The target is a DUF2958 domain-containing protein from Bacteroidota.

Target sequence: MKLYTQAQYEQLIKNGQNRGKDHYPVIKLFMPGTGCTWLITELDPEEPDLAFGLCDLGMGFPELGYVSLDEISSVKTRWGLGVERDLHFEAKYPISVYASAARSRDCITEDDTILSRFLKKKPPGCTPS

Starting minibinder sequence: SRRERDLALMRDVFKILALFFQGPEGLAEGEAELRRLERSRDPLAQRYVAMFRALAERVRRAQ

Co-folded model of the target and the binder:
Amino acid sequence: MKLYTQAQYEQLIKNGQNRGKDHYPVIKLFMPGTGCTWLITELDPEEPDLAFGLCDLGMGFPELGYVSLDEISSVKTRWGLGVERDLHFEAKYPISVYASAARSRDCITEDDTILSRFLKKKPPGCTPS
Amino acid sequence: SRRERDLALMRDVFKILALFFQGPEGLAEGEAELRRLERSRDPLAQRYVAMFRALAERVRRAQ
């Protein structure tokens, strides 16, 4: 199974060219039968194996960071199951919201009720001008 | 650079995780790699070390 489509790859690279932004996750990867989940926002344009995202290895420690997609793909369970792409995932929030929610829950969550609590809200009276 | 250190850390972390995913068969090699990681002065590495120690004990008890 490919970890991304061509369109997802192009978006991941585009995001990697603009690292200062709070990007939406583009892909969700997981390993069946484990607690391993990754929400990936960026690939490095010069080293596209180098991904950035939210990593949860099922040990209560979701963490933002860098990871090699080749290394993720090389891991197999004793049942021969490897990493798969969640074909139904559609990010609804920037990665900072997923990270904050994950820290509050000790695992990545897609529960909209929980995620919505971590949206930044403008103070009353704040306008763009 | 910090990015290069984070990548090296995650390489070690995944190596250990893959070994423990083999169950008892990977335990000895996984613990050897964990002992190498324990020498890191990176606080993030030490958090992974603590979690891997707990995982190794669960794998050991499953024997």

All structures and binding outcomes below are predictions, and none was tested experimentally.

## Candidate 1

The Leu7Ile/Met10Val/Arg11Gln variant was predicted to engage the target far less strongly than the starting design, which remained the running best. No reliable binding mode emerged. In the binder's first helix, Leu7 had packed against target Leu50, Tyr66 and Val67, Met10 had only grazed the surface, and Arg11 had formed a salt bridge with target Glu71. Removing that charge and placing two β-branched residues in a helix may both have been costly.

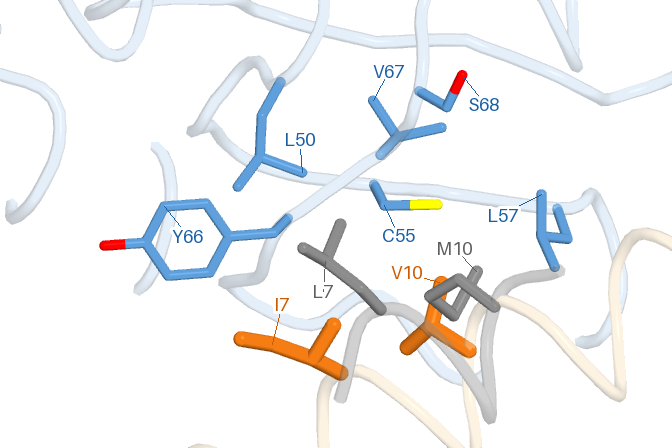
Leu7Ile and Met10Val near target Leu50, Leu57, Tyr66 and Val67, with old side chains in gray, new ones in orange and target residues in blue. Throughout, dashed lines are the polar contacts of just the one model drawn; only those that persist from model to model count as bonds in the text.

## Candidate 2

Following Phe14Tyr/Gln22Met/Ala28Glu, the modelled complex was more stable, and this candidate became the running best. Binder Tyr14 kept the phenylalanine's packing against target Trp38, Leu57, Val67 and Ile72 and added a hydrogen bond to Trp38. Met22 gave up the glutamine's hydrogen bond to the backbone of target Lys76 and only brushed Arg78, while position 28, in the binder's second helix, had no lasting contact before or after. A hydroxyl that found a partner without sacrificing ring packing was a plausible source of the gain, although it was not tested alone.

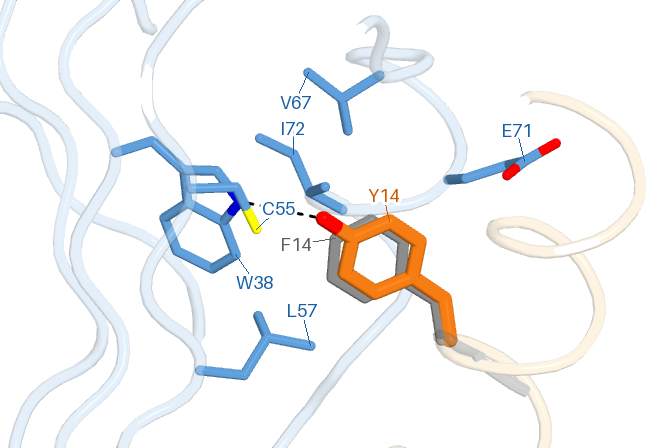
Phe14Tyr among target Trp38, Leu57, Val67 and Ile72.

## Candidate 3

Under Arg3Glu/Arg11Thr/Phe52Leu, predicted binding was worse than for the running best. Binder Glu3 escaped the like charge of target Arg19 and hydrogen-bonded to Tyr66, but lost the salt bridge to Asp44. Thr11 reached target Glu71 with a hydrogen bond in place of a salt bridge, and Leu52, in the binder's third helix, still packed against target Met59. The new hydrogen bonds may have been poor compensation for the lost charge pairs.

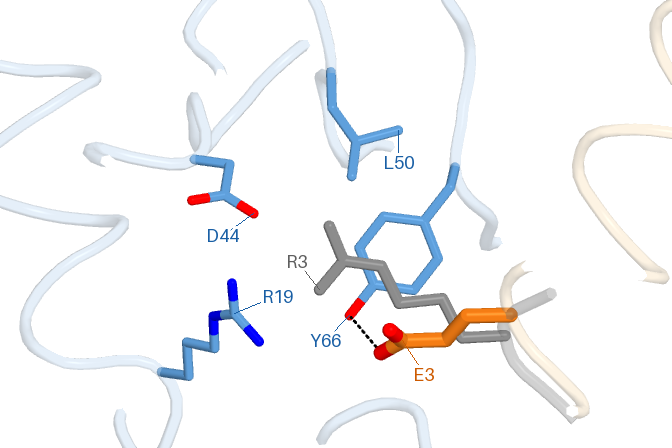
Arg3Glu beside target Arg19, Asp44, Leu50 and Tyr66.

## Candidate 4

With Leu9Phe/Phe20Arg on the binder, predicted affinity fell sharply relative to the running best, and the binder could not be placed with confidence. Neither original residue, both in the first helix, had made steady contact with the target. Lost contacts therefore offered no explanation, though disturbed packing within the binder was possible.

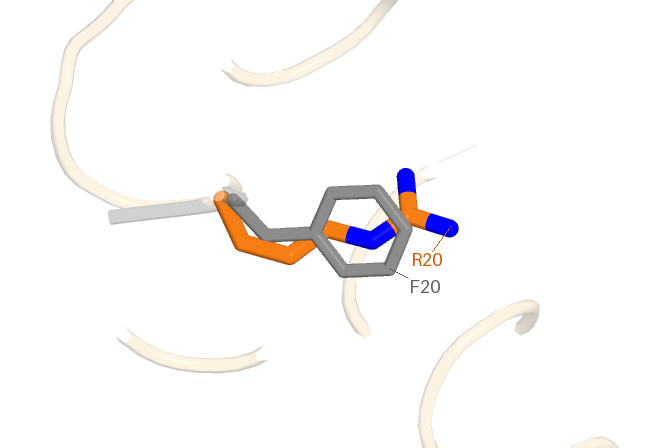
Phe20Arg, with no target residue close enough to be drawn.

## Candidate 5

With Leu9Phe/Met10Arg in place, binding was predicted to be weaker than for the running best. Binder position 9 stayed off the interface. Arg10 replaced the methionine's glancing contacts with packing and a salt bridge to target Glu63, which also gained a hydrogen bond from binder Tyr48. These additions did not explain the decline, and they showed that a new salt bridge need not accompany a better design.

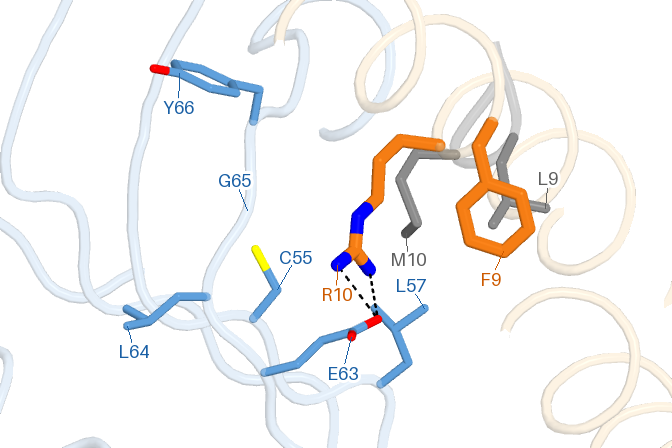
Met10Arg and Leu9Phe, with target Leu57, Glu63, Leu64 and Tyr66.

## Candidate 6

Once Leu44Arg/Tyr48Trp was introduced, the predicted interaction strengthened, and this candidate became the running best, retaining the mutations of candidate 2. Both positions lay in the binder's third helix. Arg44 packed against target Phe61 as the leucine had, presumably through its aliphatic stem. Trp48 kept the tyrosine's contacts with target Met59 and Phe61 and also reached Leu57. Elsewhere, binder Asp6 gained packing against target Gly65. The larger indole may have covered the hydrophobic patch more fully, but the two mutations were not separated.

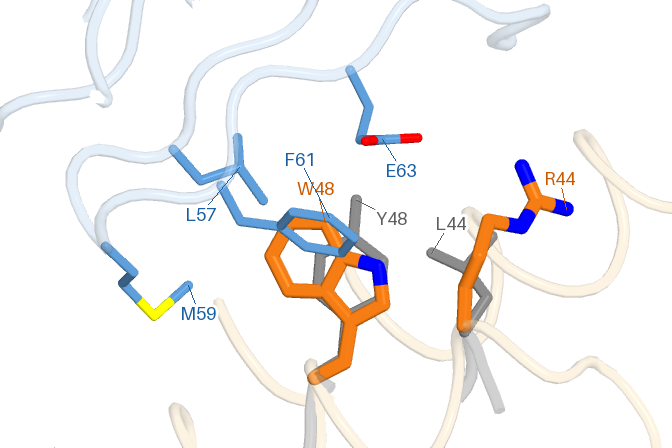
Tyr48Trp and Leu44Arg beside target Leu57, Met59, Phe61 and Glu63.

## Candidate 7

The Leu9Phe/Phe20Arg/Leu37Phe variant was predicted to engage the target far less strongly than the running best, and it had no dependable docked arrangement. Like binder Leu9 and Phe20, Leu37 in the second helix had lacked steady target contacts. The result echoed candidate 4 and again suggested an indirect effect, perhaps on how the binder's helices fitted together.

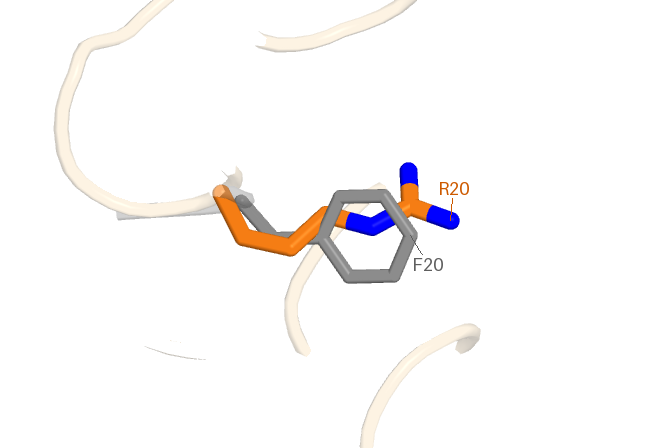
Phe20Arg, shown without target residues because none lies near enough.

## Candidate 8

Following Arg3Glu/Tyr14Gly/Phe21Gln, the complex was predicted to be much less stable than that of the running best, and its geometry was uncertain. Binder Phe21 had packed against target Met31, Thr34, Cys36 and Val75, with a backbone hydrogen bond to Arg78. Polar glutamine was probably a poor match for that largely nonpolar site. Glycine removed the ring and hydroxyl of binder Tyr14 and tends to destabilize helices, while Glu3 reversed the charge that had paired with target Asp44.

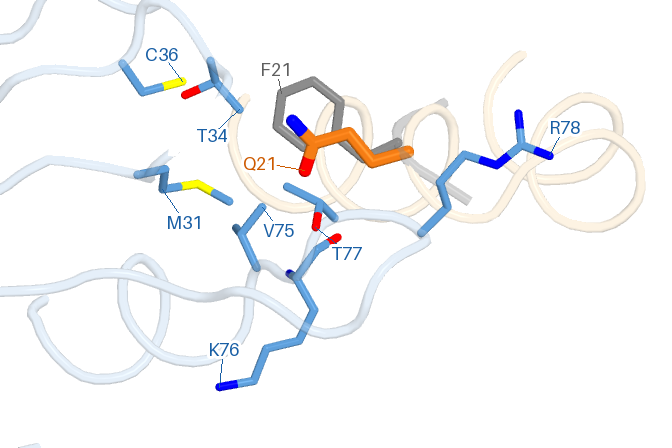
Phe21Gln, with the variant laid onto the earlier design's pose, near target Met31, Thr34, Cys36, Val75 and Arg78.

## Candidate 9

Under Leu9Phe/Met10Arg, now applied to the Arg44/Trp48 background, predicted binding was far worse than for the running best. Binder Phe9 again stayed clear of the target. Arg10 packed against target Cys55, formed a salt bridge with Glu63 and hydrogen-bonded to the Leu64 backbone, and binder Arg44 also paired with Glu63. However, binder Arg2 lost its own hydrogen bond to that backbone, and Asp6 lost its packing against target Gly65. The start of the first helix may thus have been less well seated.

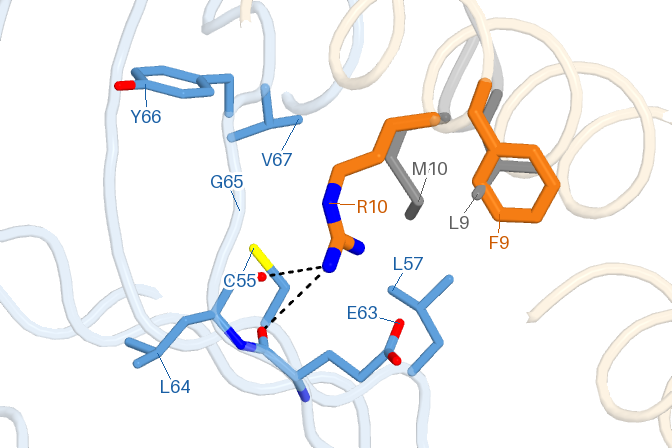
Met10Arg and Leu9Phe, with target Cys55, Glu63, Leu64 and Gly65.

## Candidate 10

With Arg3Phe/Leu17Val/Met51Phe on the binder, predicted affinity dropped steeply from the running best, and no trustworthy complex was obtained. Phenylalanine could not reproduce the salt bridge from binder Arg3 to target Asp44. Valine shortened the side chain that had rested on target Leu57, and a rigid ring replaced the flexible methionine that had lain against target Met59 and Phe61. Any of these could have contributed.

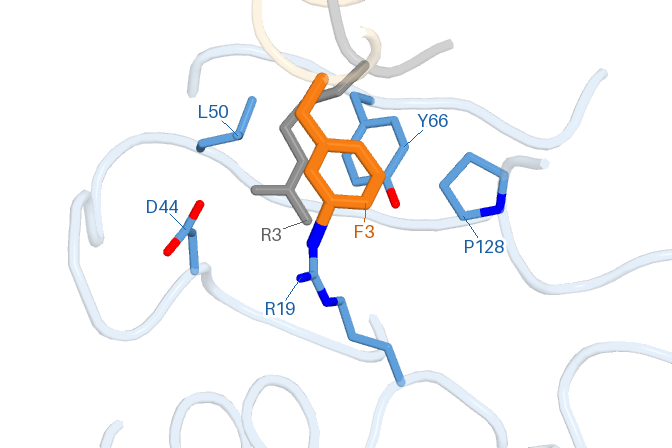
Arg3Phe near target Arg19, Asp44, Leu50 and Tyr66.

## Candidate 11

With Met10Arg/Phe20Arg in place, binding was predicted to be much weaker than for the running best, and the binder's placement was unresolved. Binder Met10 had touched the target only lightly, and Phe20 had made no steady contact. All three candidates carrying Arg20 lacked a credible binding mode, this one without Phe9. This suggested a structural role for Phe20 that a charged residue could not fill, although the mutation was never isolated.

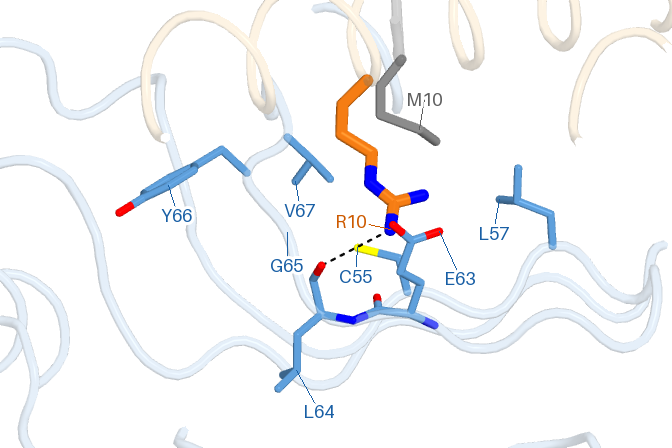
Met10Arg near target Cys55, Leu57, Glu63 and Tyr66.

## Candidate 12

Once Leu9Phe/Ala56Val was introduced, the predicted interaction weakened greatly relative to the running best. Neither binder position 9 nor position 56, in the third helix, held a target contact before or after. Nevertheless, binder Arg2 lost its hydrogen bond to the target Leu64 backbone, and Asp6 no longer packed against target Gly65. The added bulk may have acted indirectly through the binder's shape.

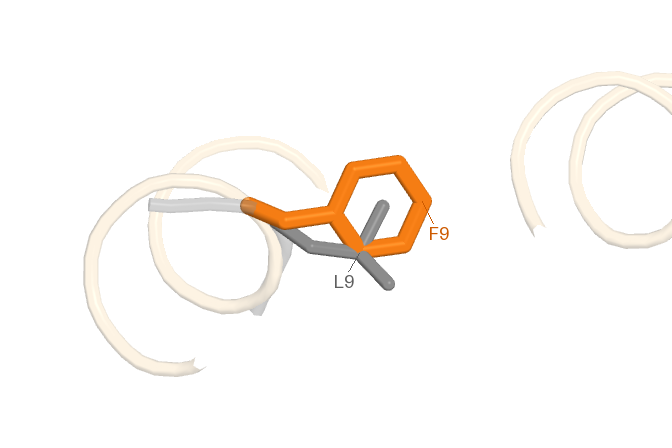
Leu9Phe, with no target residue within drawing distance.

## Candidate 13

The Met10Arg/Asp12Tyr variant was predicted to engage the target far less strongly than the running best. Binder Arg10 formed a salt bridge with target Glu63, packed against Gly65 and Val67, and hydrogen-bonded to the Tyr66 backbone, while position 12 remained off the interface. Binder Tyr14 gained packing against target Glu71, but Leu7 lost its contact with target Tyr66. These exchanges did not readily explain so large a decline, though Arg10 had now fared poorly with three different partner mutations.

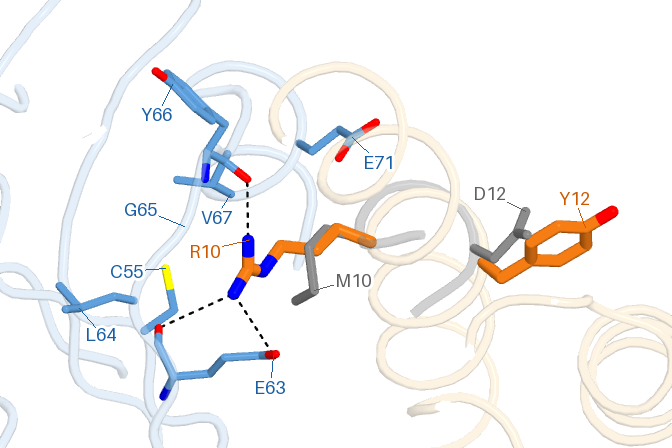
Met10Arg and Asp12Tyr, with target Glu63, Gly65, Tyr66 and Val67.

## Candidate 14

Following Leu9Phe/Met22Ile, the modelled complex was much less stable than that of the running best. Binder Ile22 merely skimmed target Arg78, as the methionine had, and Phe9 made no steady contact. Binder Leu55 gained packing against target Met59, but Arg2 lost its hydrogen bond to target Leu64, and Asp6 lost its packing against target Gly65 and Tyr66. The start of the first helix again appeared to have loosened.

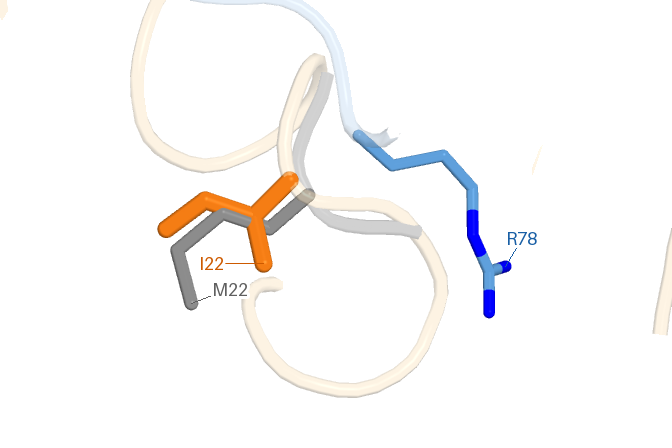
Met22Ile beside target Arg78.

## Candidate 15

Under Asp6Val/Val13Met/Phe52Leu, predicted binding was far worse than for the running best, with no well-defined complex. Binder Asp6 had packed against target Gly65 and Tyr66 and hydrogen-bonded to the Tyr66 backbone, a polar role that a valine side chain could not take over. Binder Val13 had only grazed target Leu57, and Phe52 had rested on target Met59. Because Leu52 had preserved that contact in candidate 3, the other two mutations were perhaps likelier causes of the lost binding mode.

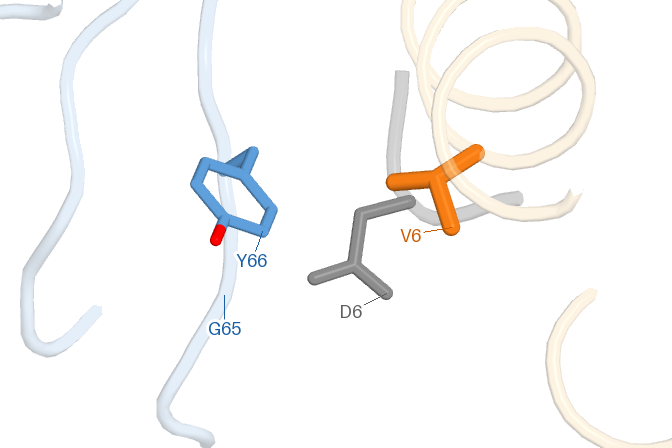
Asp6Val next to target Gly65 and Tyr66.

## Candidate 16

With Phe21Arg/Arg44Lys/Phe52Tyr on the binder, predicted affinity decreased sharply relative to the running best, and docking was inconclusive. The mutations at binder positions 44 and 52, which had packed against target Phe61 and Met59 respectively, were chemically conservative. Arg21, by contrast, put a charge where a ring had met target Met31, Thr34, Cys36 and Val75. Together with candidate 8, this suggested that the site favored a hydrophobic side chain.

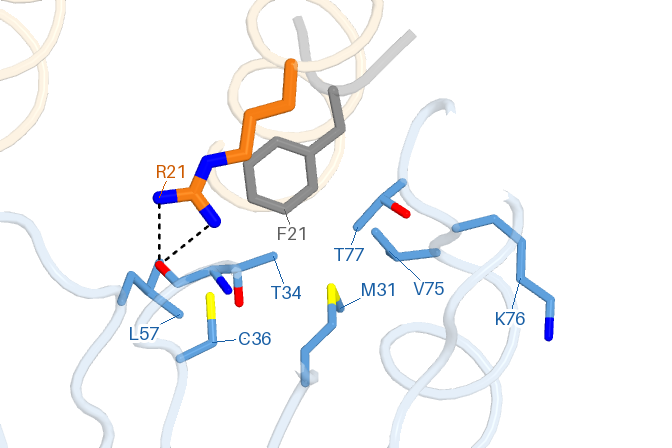
Phe21Arg near target Met31, Thr34, Cys36 and Val75.

## Candidate 17

With Leu7Ala/Leu17Ile/Met22Pro in place, binding was predicted to be far weaker than for the running best, and the binder shifted on the target. Binder Ala7 only brushed target Leu50 and Ser68, where leucine had packed against Leu50, Tyr66 and Val67. Ile17 kept target Leu57 and added Cys36, and Pro22 packed against target Arg78 and Trp79. Meanwhile, binder Arg2 and Asp6 lost their hydrogen bonds to the target backbone, and Asp6 left Gly65. Removing the leucine's bulk, or distorting the helix with proline, may have outweighed the new packing.

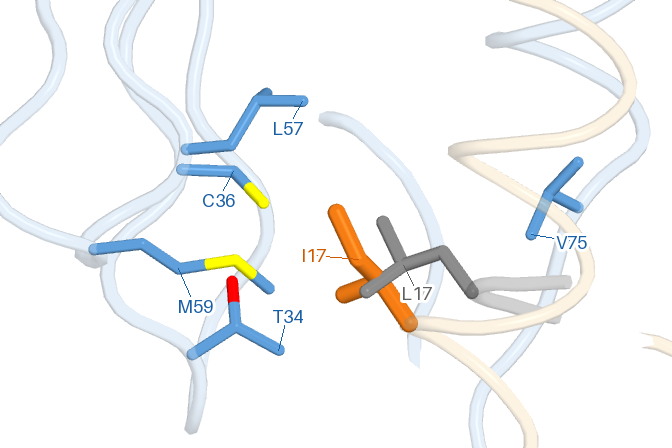
Leu17Ile near target Thr34, Cys36, Leu57, Met59 and Val75.

## Candidate 18

Once Arg2Met/Arg3Lys/Met22Leu was introduced, the predicted interaction became much weaker than for the running best. Binder Lys3 reproduced the arginine's contacts, including the salt bridge to target Asp44, and Leu22 stayed in marginal contact with target Arg78. Met2, however, lost both the hydrogen bond to the target Leu64 backbone and the packing against Tyr66. This was the clearest contact change and pointed to a role for binder Arg2, without proving it.

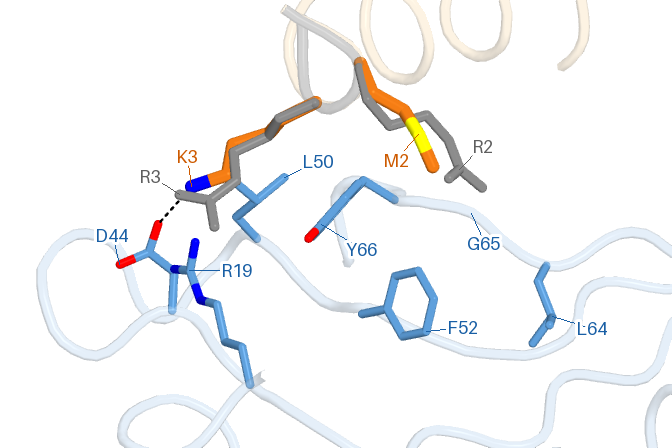
Arg3Lys and Arg2Met near target Asp44, Leu50, Leu64 and Tyr66.

## Candidate 19

The Leu9Phe/Asp12Tyr variant was predicted to engage the target far less strongly than the running best. Neither binder position had steady target contacts before or after. As in candidate 14, binder Leu55 gained target Met59, while the contacts from binder Arg2 to target Leu64 and from binder Asp6 to target Gly65 disappeared. Every candidate carrying Phe9 had fared poorly, consistent with an indirect penalty, although Leu9Phe was never tested alone.

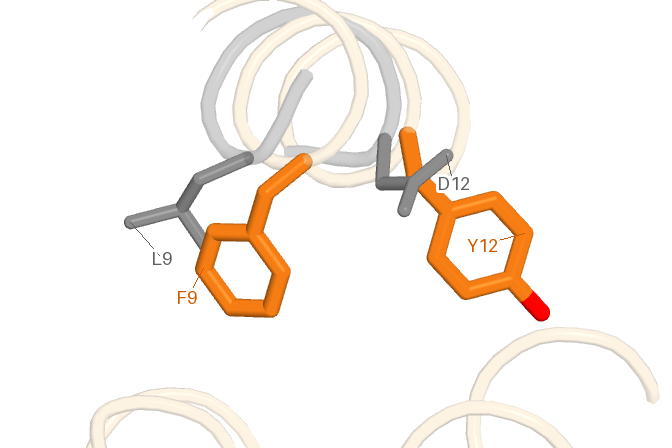
Leu9Phe and Asp12Tyr, with no target residue near enough to be shown.

## Final design

The best design was candidate 6, which carried Phe14Tyr/Gln22Met/Ala28Glu/Leu44Arg/Tyr48Trp. It was predicted to bind far better than the starting design, with a confidently modelled interface.

Final sequence: SRRERDLALMRDVYKILALFFMGPEGLEEGEAELRRLERSRDPRAQRWVAMFRALAERVRRAQ

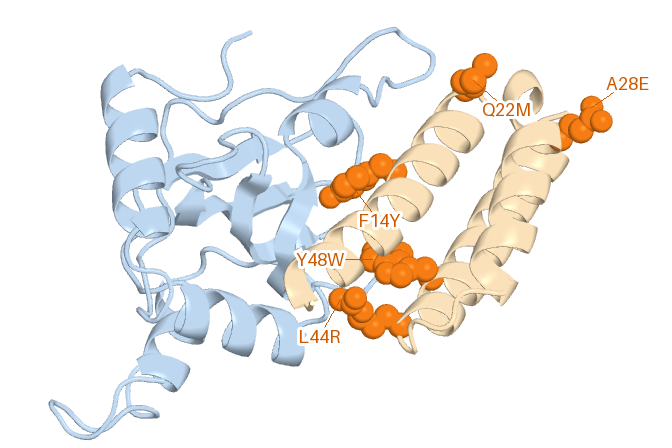
The final complex, with the target in pale blue, the binder in pale orange and side chains that differ from the start as orange spheres.

The predictions favored a hydrophobic face on the binder's first helix. Leu7 covered target Leu50, Tyr66 and Val67, Leu17 met Leu57, Ala18 met Val75, and Phe21 occupied the site around Met31 and Cys36. Tyr14 supplied both an aromatic ring and a hydrogen bond to target Trp38. On the third helix, the favored side chains were large or long: binder Trp48, Met51 and Phe52 covered target Met59, and Arg44, Arg47, Trp48 and Met51 packed against target Phe61.

The favored polar contacts were salt bridges from binder Arg3 and Arg11 to target Asp44 and Glu71, and hydrogen bonds from binder Arg2, Asp6 and Arg47 to the target backbone at Leu64, Tyr66 and Gly60, respectively.

The predictions disfavored candidates that removed these polar groups, shrank binder Leu7 or Tyr14, or made position 21 polar or charged. They also disfavored those carrying Arg10, despite its salt bridge to target Glu63, and those carrying Phe9, Tyr12 or Arg20 away from the interface. Because mutations were always combined, these preferences were inferences about individual positions drawn from whole variants.